The binder, an antibody Fv, covers a surface of helices and loops, including the C-terminal tail, on the ubiquitin-related modifier 1 homolog of Entamoeba.

Target sequence: MVVKIELSGGLEYDAKTTHFEIEIGNIKTMRDVIHKIKEIQTGLAPIFTEESVIPGIIVLINDADWELVGMLDSEVHDGDVISLISSIHGG

Starting design: VH: QVQLLQGGAGLLKPSETLSLTCAVYGGSVIHNNLSWIRQPPGKGLEWIGEILSSGAINYNPSLESRISISVDTSKNQVFLRVRFVTAADTAVYFCSGIFFSKGGDPPVYIWGQGTMVTVSS VL: DIVMTQSPLSLPVTPGEPASISCRSSQSLLDSDGEKFLVWYLQKPGQAPHLLIYLVSKRASGVPGRFSGSGSGTDFTLKISRVEVEDVGVYYCMQMAPGTNTFGQGTKLEIK

The predicted pose of the binder on its target:
């Protein structure tokens, strides 16, 4: 089971890549995805708070804002695309 | 236009702590990437460490036990400290940054002017 | 640790002729199809380095078109199609990787 992570707005420089994949055997929620991201991309870890993300970070699950689908409790499925976008600089 | 202006001590004795500053003008020390690099006389560039736009900090593993990088957001400055210096720490020290902007413009890479640091023997 | 190896370390060139500088990484940090974060800097005599190429092949603003970057995996190349006298200096590649950045040793370009 694979989830795709896409980065923009400067986050690609924090991770030193524009995108990466997570193989997720027992991962079922966005909370599990974020836990895995923090393991493999320590440069991104500080953008995630206990309940959400820091101000100015946008989280999309298949182009829908994660607030619409349950944030940390959102279910994730094989082939889902998670976009992490910094909007701190505008535009 | 973003500028990086460096300050700090230039002459140290062995075992002292090197403290350097890098002031950011025309941009922000937060939400951008700031790095420290050094160059011993006649030698190549060595990456010391960075603070990322996320706030994460990474250090060169060979120096990690002796260095710290921090920011002062009220002064818009980034700092480098190197503890227990020796003659091997004699170098020009540069701060460098990658500054992100709106509208998908390419990020801007900027270097400070460099600070010569000499550790006496 | 990642080691970046540049070749050659010294490059004497006649003005008007091409130059090529190689940068090889000791390991590839491939993550699927992600772009490599490799940059090329030029340090002219007495100056701080400045950016020539980022993301392997993208020219920085104001950099002449005679400079080009290419490569993939562990092997990267900077080319200068026609060397000018103002191109003298030391060329560095740098790989940006998760948790670390690593410079090559530098290539000193000189006029013969």
């Amino acid at each position: 089971m694979v989830v795709k992570i896409e980065l923009s707005g400067g986050l690609e420089y924090d991770a030193k890549t524009t995108h990466f994949e997570i193989e997720i055997g027992n991962i079922k929620t966005m909370r599990d995805v974020i836990h895995k991201i923090k393991e493999i991309q320590t440069g991104l870890a500080p953008i995630f708070t206990e309940e959400s993300v820091i101000p100015g970070i946008i989280v999309l699950i298949n182009d829908a804002d994660w607030e619409l689908v349950g944030m940390l409790d959102s279910e994730v499925h094989d082939g889902d695309v998670i976009s992490l976008i910094s909007s701190i600089h505008g535009g | 236009q973003v500028q990086l202006l460096q300050g700090g001590a230039g002459l140290l004795k062995p075992s002292e702590t090197l403290s350097l500053t890098c002031a950011v003008y025309g941009g922000s020390v937060i939400h951008n990437n700031l790095s420290w690099i050094r160059q011993p006389p006649g030698k190549g560039l060595e990456w010391i460490g960075e603070i990322l736009s996320s706030g994460a900090i990474n250090y060169n593993p060979s120096l990690e036990s002796r260095i710290s990088i921090s920011v002062d957001t009220s002064k818009n400055q980034v700092f480098l400290r190197v503890r227990f210096v020796t003659a091997a720490d004699t170098a020009v020290y540069f701060c460098s940054g990658i500054f992100f902007s709106k509208g998908g413009d390419p990020p801007v890479y900027i270097w400070g002017q460099g600070t010569m640091v000499t550790v006496s023997s | 640790d990642i080691v970046m190896t540049q070749s050659p370390l010294s490059l004497p060139v006649t003005p008007g002729e091409p130059a090529s500088i190689s940068c090889r990484s000791s390991q590839s940090l491939l993550d699927s199809d992600g772009e490599k974060f490799l940059v090329w800097y030029l340090q002219k005599p007495g100056q701080a380095p400045h950016l020539l190429i980022y993301l392997v092949s993208k020219r920085a603003s104001g950099v002449p078109g005679r400079f080009s970057g290419s490569g993939s995996g562990t092997d990267f190349t900077l080319k200068i199609s026609r060397v000018e006298v103002e191109d003298v200096g030391v060329y560095y590649c740098m790989q940006m990787a998760p948790g670390t950045n690593t410079f090559g040793q530098g290539t000193k370009l000189e006029i013969k």

All structures and changes in binding here come from computation, not experiment. Numbering is sequential along each chain rather than by an antibody scheme. Binder residues are marked VH or VL, and unmarked numbered residues belong to the target.

## Candidate 1

Problem: VH Ser54, in CDR-H2, rests on Pro46 and hydrogen-bonds to the Gly43 backbone and, through its own backbone, to Asp14. What does VH p.Ser54Thr do?

Solution: Predicted affinity is higher, and this becomes the running best. Threonine keeps the Gly43 bond and packs against Asp14, Pro46 and Ile47. Its extra methyl probably improves the fit.

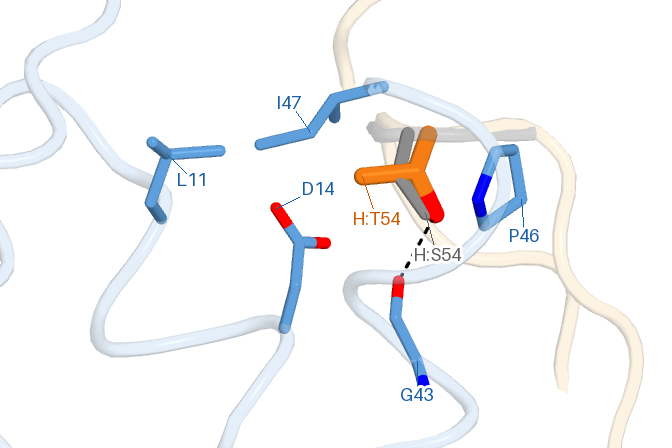
VH p.Ser54Thr, with the old side chain gray, the new one orange, and target residues including Asp14, Pro46 and Ile47 blue. Dashes in these pictures mark polar contacts in a single prediction; a bond that most other predictions lack is treated as absent in the text.

## Candidate 2

Problem: VH Ser101, in CDR-H3, only grazes His89. Does VH p.Ser101Glu matter?

Solution: It is superior by the score and joins the running best. The glutamate makes no lasting contact, so the benefit may be indirect. VH His31 and VH Ser53 now lie against His89, and VH His31 gains a backbone bond to Gly90, though each gives up a hydrogen bond.

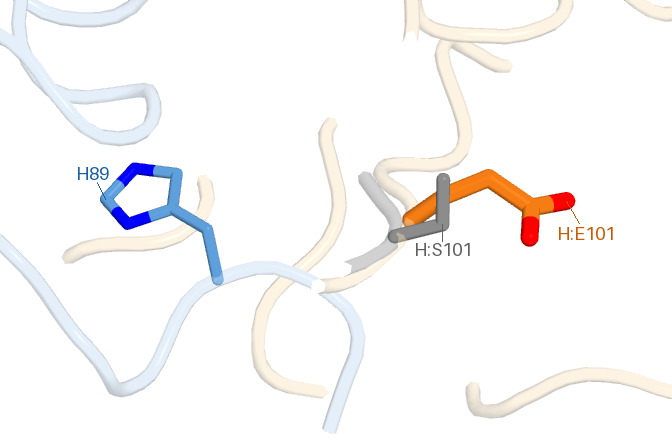
VH p.Ser101Glu, shown with His89.

## Candidate 3

Problem: The framework residue VL Tyr54 brushes Tyr13. What happens when VL p.Tyr54Ser removes its ring?

Solution: Predicted affinity is about the same, so the running best stays. Serine has no stable contact, and the ring apparently contributes little.

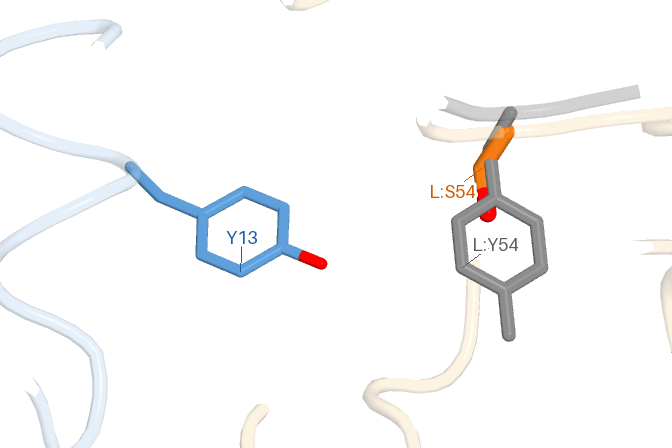
VL p.Tyr54Ser, shown with Tyr13.

## Candidate 4

Problem: In the running best, VH Thr54 hydrogen-bonds to Asp14 and the Gly43 backbone while touching Asp14, Pro46 and Ile47. How does VH p.Thr54Gln fare?

Solution: It is predicted to weaken binding greatly and is dropped. Glutamine retains only the Pro46 contact. Its amide probably reaches too far to replace the threonine hydroxyl.

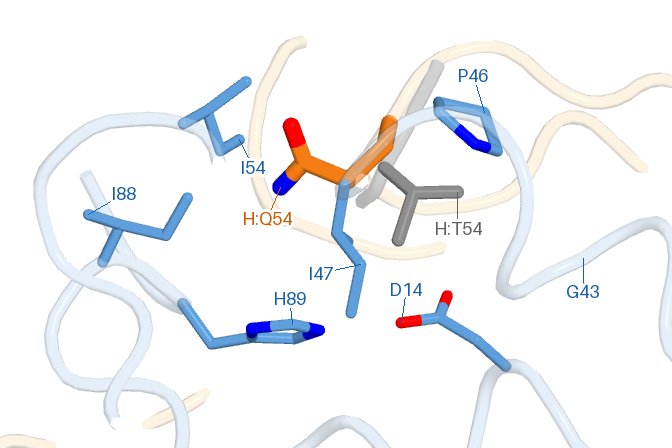
VH p.Thr54Gln with Asp14, Gly43, Pro46 and Ile47.

## Candidate 5

Problem: VH p.Thr54Ser returns serine to that site among Asp14, Gly43, Pro46 and Ile47, now with VH Glu101 present. What follows?

Solution: The candidate is inferior by the score, and threonine stays. Serine keeps the Gly43 bond but loses the packing against Asp14 and Ile47 and the side-chain bond to Asp14. This again suggests a useful methyl.

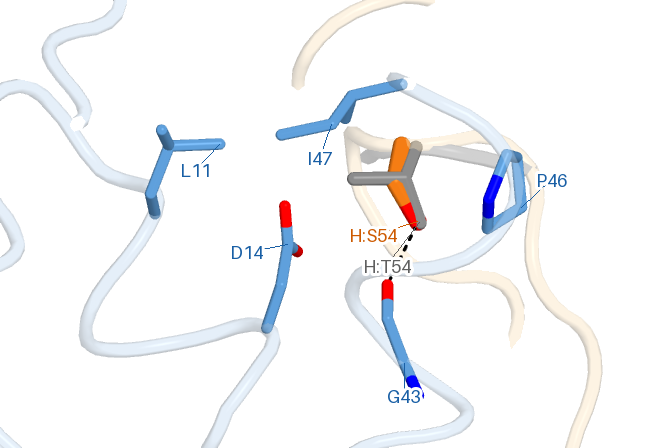
VH p.Thr54Ser with Asp14, Gly43, Pro46 and Ile47.

## Candidate 6

Problem: VH Phe100, in CDR-H3, lies against Gly10, Tyr13 and His89. What is the effect of VH p.Phe100Asn?

Solution: Predicted affinity is lower, so phenylalanine remains. Asparagine makes only a backbone hydrogen bond to His89. A small polar group probably cannot cover this aromatic patch as the ring does.

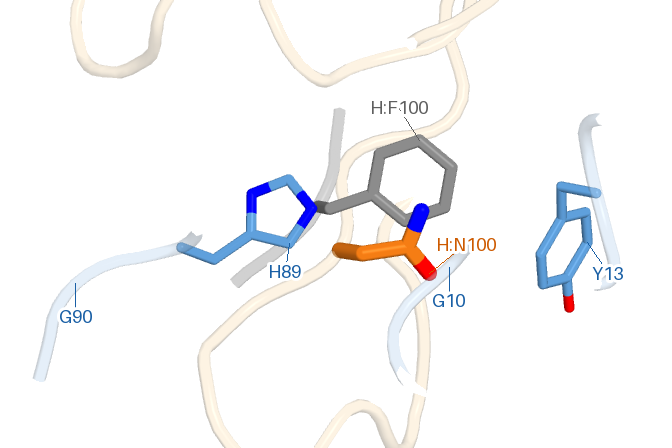
VH p.Phe100Asn with Gly10, Tyr13, His89 and Gly90.

## Candidate 7

Problem: VL Thr100, in CDR-L3, hardly reaches Lys16. What does the bulk of VL p.Thr100Trp do?

Solution: The two designs are level by the score, and the running best stands. Tryptophan also just skims Lys16, suggesting that this position is peripheral.

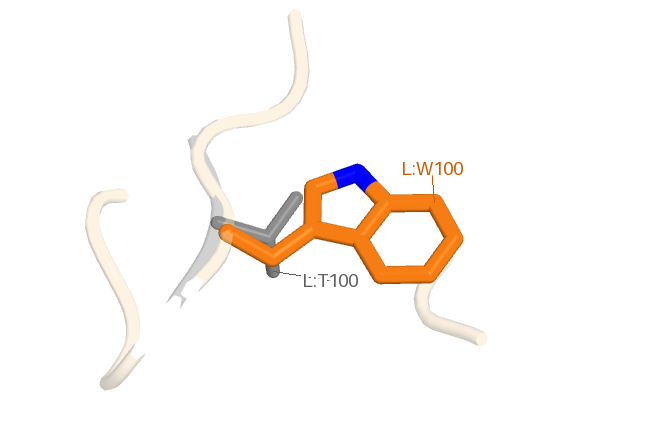
VL p.Thr100Trp, with no target residue near enough to draw.

## Candidate 8

Problem: VL Pro98, in the same loop, presses against Lys16. How does VL p.Pro98His compare?

Solution: It is far inferior by the score and is discarded. Histidine scarcely meets Lys16, which also loses its packing with VL Met96 and its bond to the VL Ala97 backbone. Proline's rigidity may hold the loop in shape around the lysine.

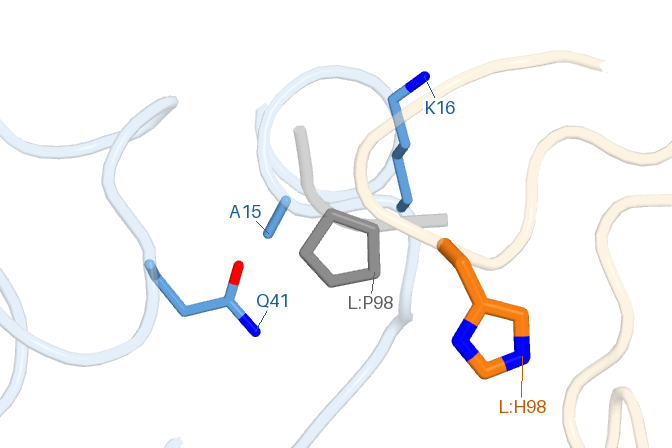
VL p.Pro98His with Ala15, Lys16 and Gln41.

## Candidate 9

Problem: VL Ala97 hydrogen-bonds to Lys16 through its backbone. What comes of adding positive charge with VL p.Ala97Arg?

Solution: Predicted affinity is essentially unchanged, and alanine stays. The bond survives, and VL Asp33 gains a backbone bond to Thr17. A contact made by the main chain probably leaves the side chain free to vary.

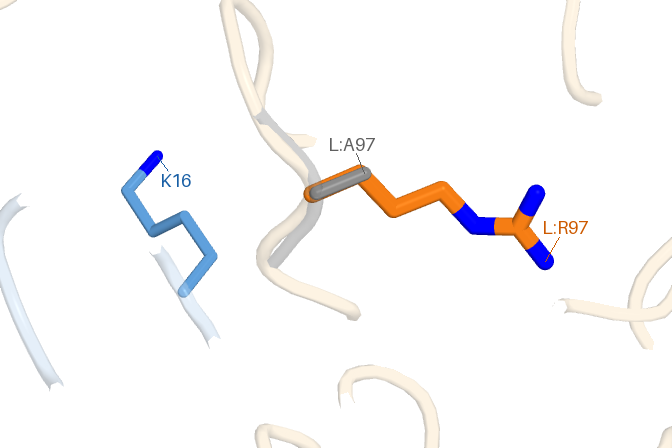
VL p.Ala97Arg, shown with Lys16.

## Candidate 10

Problem: VH Thr54 combines hydrogen bonds to Asp14 and Gly43 with packing against Asp14, Pro46 and Ile47. What does the similarly shaped side chain of VH p.Thr54Val do?

Solution: Predicted affinity is much lower, so threonine is kept. Valine preserves the packing but none of those hydrogen bonds. The site seems to need the hydroxyl as well as the shape.

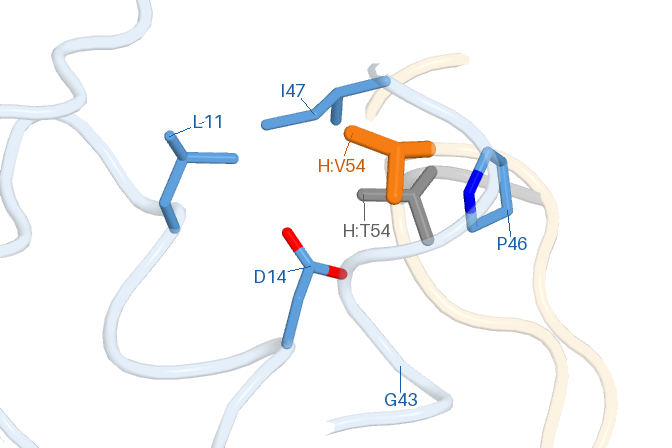
VH p.Thr54Val with Asp14, Gly43, Pro46 and Ile47.

## Candidate 11

Problem: VH Ser53, in CDR-H2, touches His89 and bonds to Asp14 through its backbone. What results from VH p.Ser53Leu?

Solution: The substitution is predicted to weaken binding sharply and is left behind. Leucine keeps the backbone bond and leans on Gly10 and Asp14, but VH Thr54 stops packing against Asp14 and VH His31 loses its Gly90 bond. The larger side chain probably crowds its neighbours.

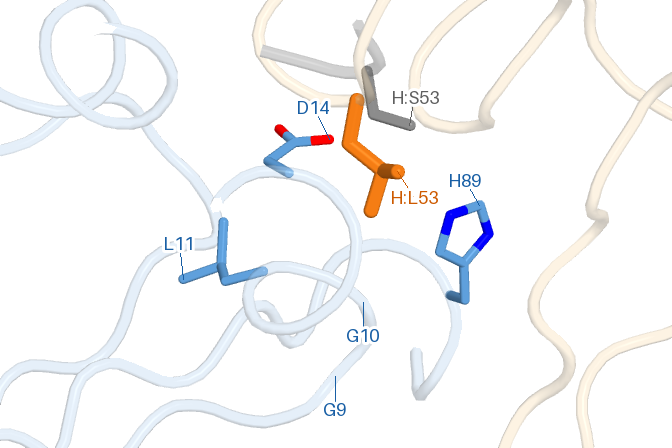
VH p.Ser53Leu with Gly10, Asp14 and His89.

## Candidate 12

Problem: VL p.Ala97Tyr places a ring on a residue whose backbone bonds to Lys16. Does anything change?

Solution: By the score it is about equal to the running best, which stays. The bond persists, and the VL Thr100 backbone adds another to Lys16. As with arginine, side-chain identity seems to matter little here.

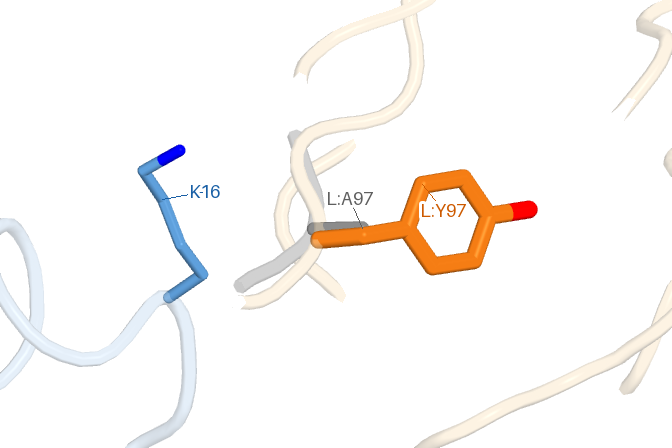
VL p.Ala97Tyr, shown with Lys16.

## Candidate 13

Problem: VH Glu50, in CDR-H2, forms a salt bridge with Lys16. How does VH p.Glu50Asp, with the same charge, perform?

Solution: Predicted affinity is far lower, and glutamate is retained. Aspartate makes no persistent contact with the target. Being one methylene shorter, it probably cannot reach the lysine.

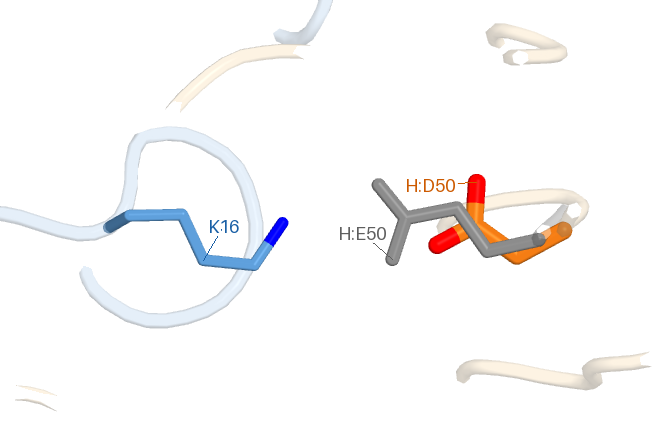
VH p.Glu50Asp, shown with Lys16.

## Candidate 14

Problem: VH Ala56, in CDR-H2, sits against Gly43 and Pro46. What does the hydroxyl of VH p.Ala56Ser do?

Solution: It is predicted to weaken binding, so alanine stays. Serine gains a hydrogen bond to the Thr42 backbone but gives up the packing. The new bond apparently does not repay the lost nonpolar contact.

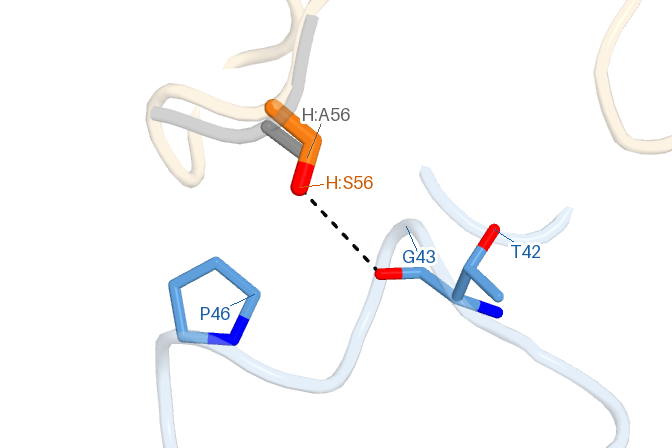
VH p.Ala56Ser with Thr42, Gly43 and Pro46.

## Candidate 15

Problem: VH His31, in CDR-H1, contacts Ile88, His89 and Gly91 and bonds backbone to backbone with Gly90. What follows from VH p.His31Arg?

Solution: No clear change in binding is predicted, and the running best holds. Arginine keeps the backbone bond and packs against Gly90 instead. The tail may be flexible enough to suit either side chain.

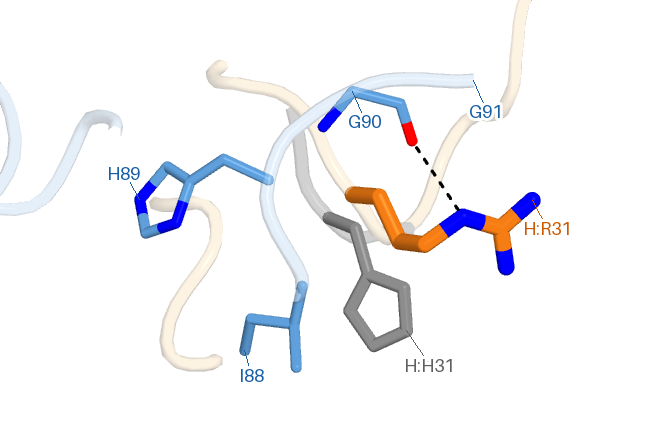
VH p.His31Arg with Ile88, His89, Gly90 and Gly91.

## Candidate 16

Problem: VH Ser53 still touches His89 and bonds through its backbone to Asp14. What happens when VH p.Ser53Ala removes its hydroxyl?

Solution: This is predicted to strengthen binding and becomes the running best. Alanine keeps both contacts, while VH Lys102 gains hydrogen bonds to the Ser87 and His89 backbones. A methyl is probably easier to bury than a hydroxyl with no target partner, and it avoids leucine's bulk.

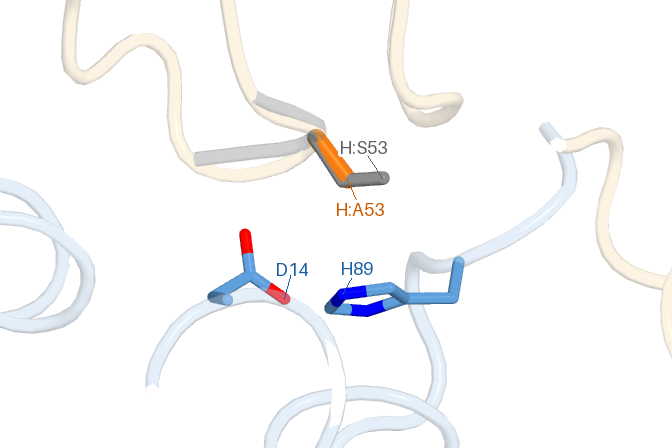
VH p.Ser53Ala with Asp14 and His89.

## What the predictions favor

The overall best is candidate 16, which carries VH p.Ser53Ala, VH p.Ser54Thr and VH p.Ser101Glu. Its predicted affinity is far higher than that of the starting design, and its interface is modelled with confidence.

Final design: VH: QVQLLQGGAGLLKPSETLSLTCAVYGGSVIHNNLSWIRQPPGKGLEWIGEILATGAINYNPSLESRISISVDTSKNQVFLRVRFVTAADTAVYFCSGIFFEKGGDPPVYIWGQGTMVTVSS VL: DIVMTQSPLSLPVTPGEPASISCRSSQSLLDSDGEKFLVWYLQKPGQAPHLLIYLVSKRASGVPGRFSGSGSGTDFTLKISRVEVEDVGVYYCMQMAPGTNTFGQGTKLEIK

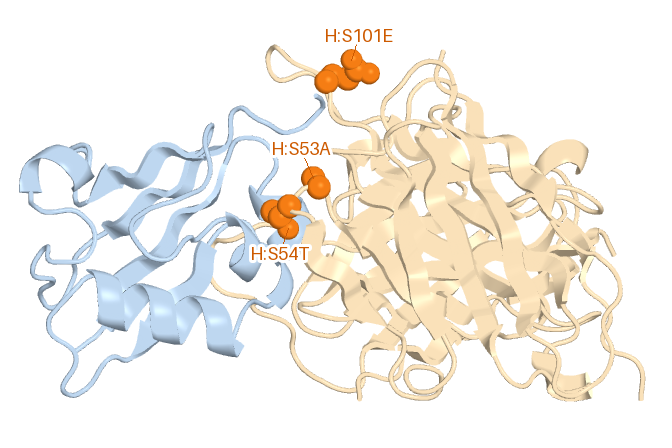
The whole final complex, with the target pale blue, the binder pale orange and the side chains that differ from the start as orange spheres.

Around Asp14, Gly43, Pro46 and Ile47, the predictions favor a compact CDR-H2. That means alanine at VH 53 and VH 56, and threonine at VH 54, where both hydroxyl and methyl appear to count. At Lys16 they favor the long acidic side chain of VH Glu50 and the rigid VL Pro98. Against Gly10, Tyr13 and His89 they favor the ring of VH Phe100. Glutamate is preferred to serine at VH 101, though no direct contact explains why.

VH 31 and VL 54, 97 and 100 tolerate the substitutions tried, without predicted gain. The changes to avoid, by these predictions, are bulk at VH 53, a longer or purely nonpolar side chain at VH 54, a shorter acid at VH 50, loss of proline at VL 98, and polar replacements for the packing at VH 56 and VH 100.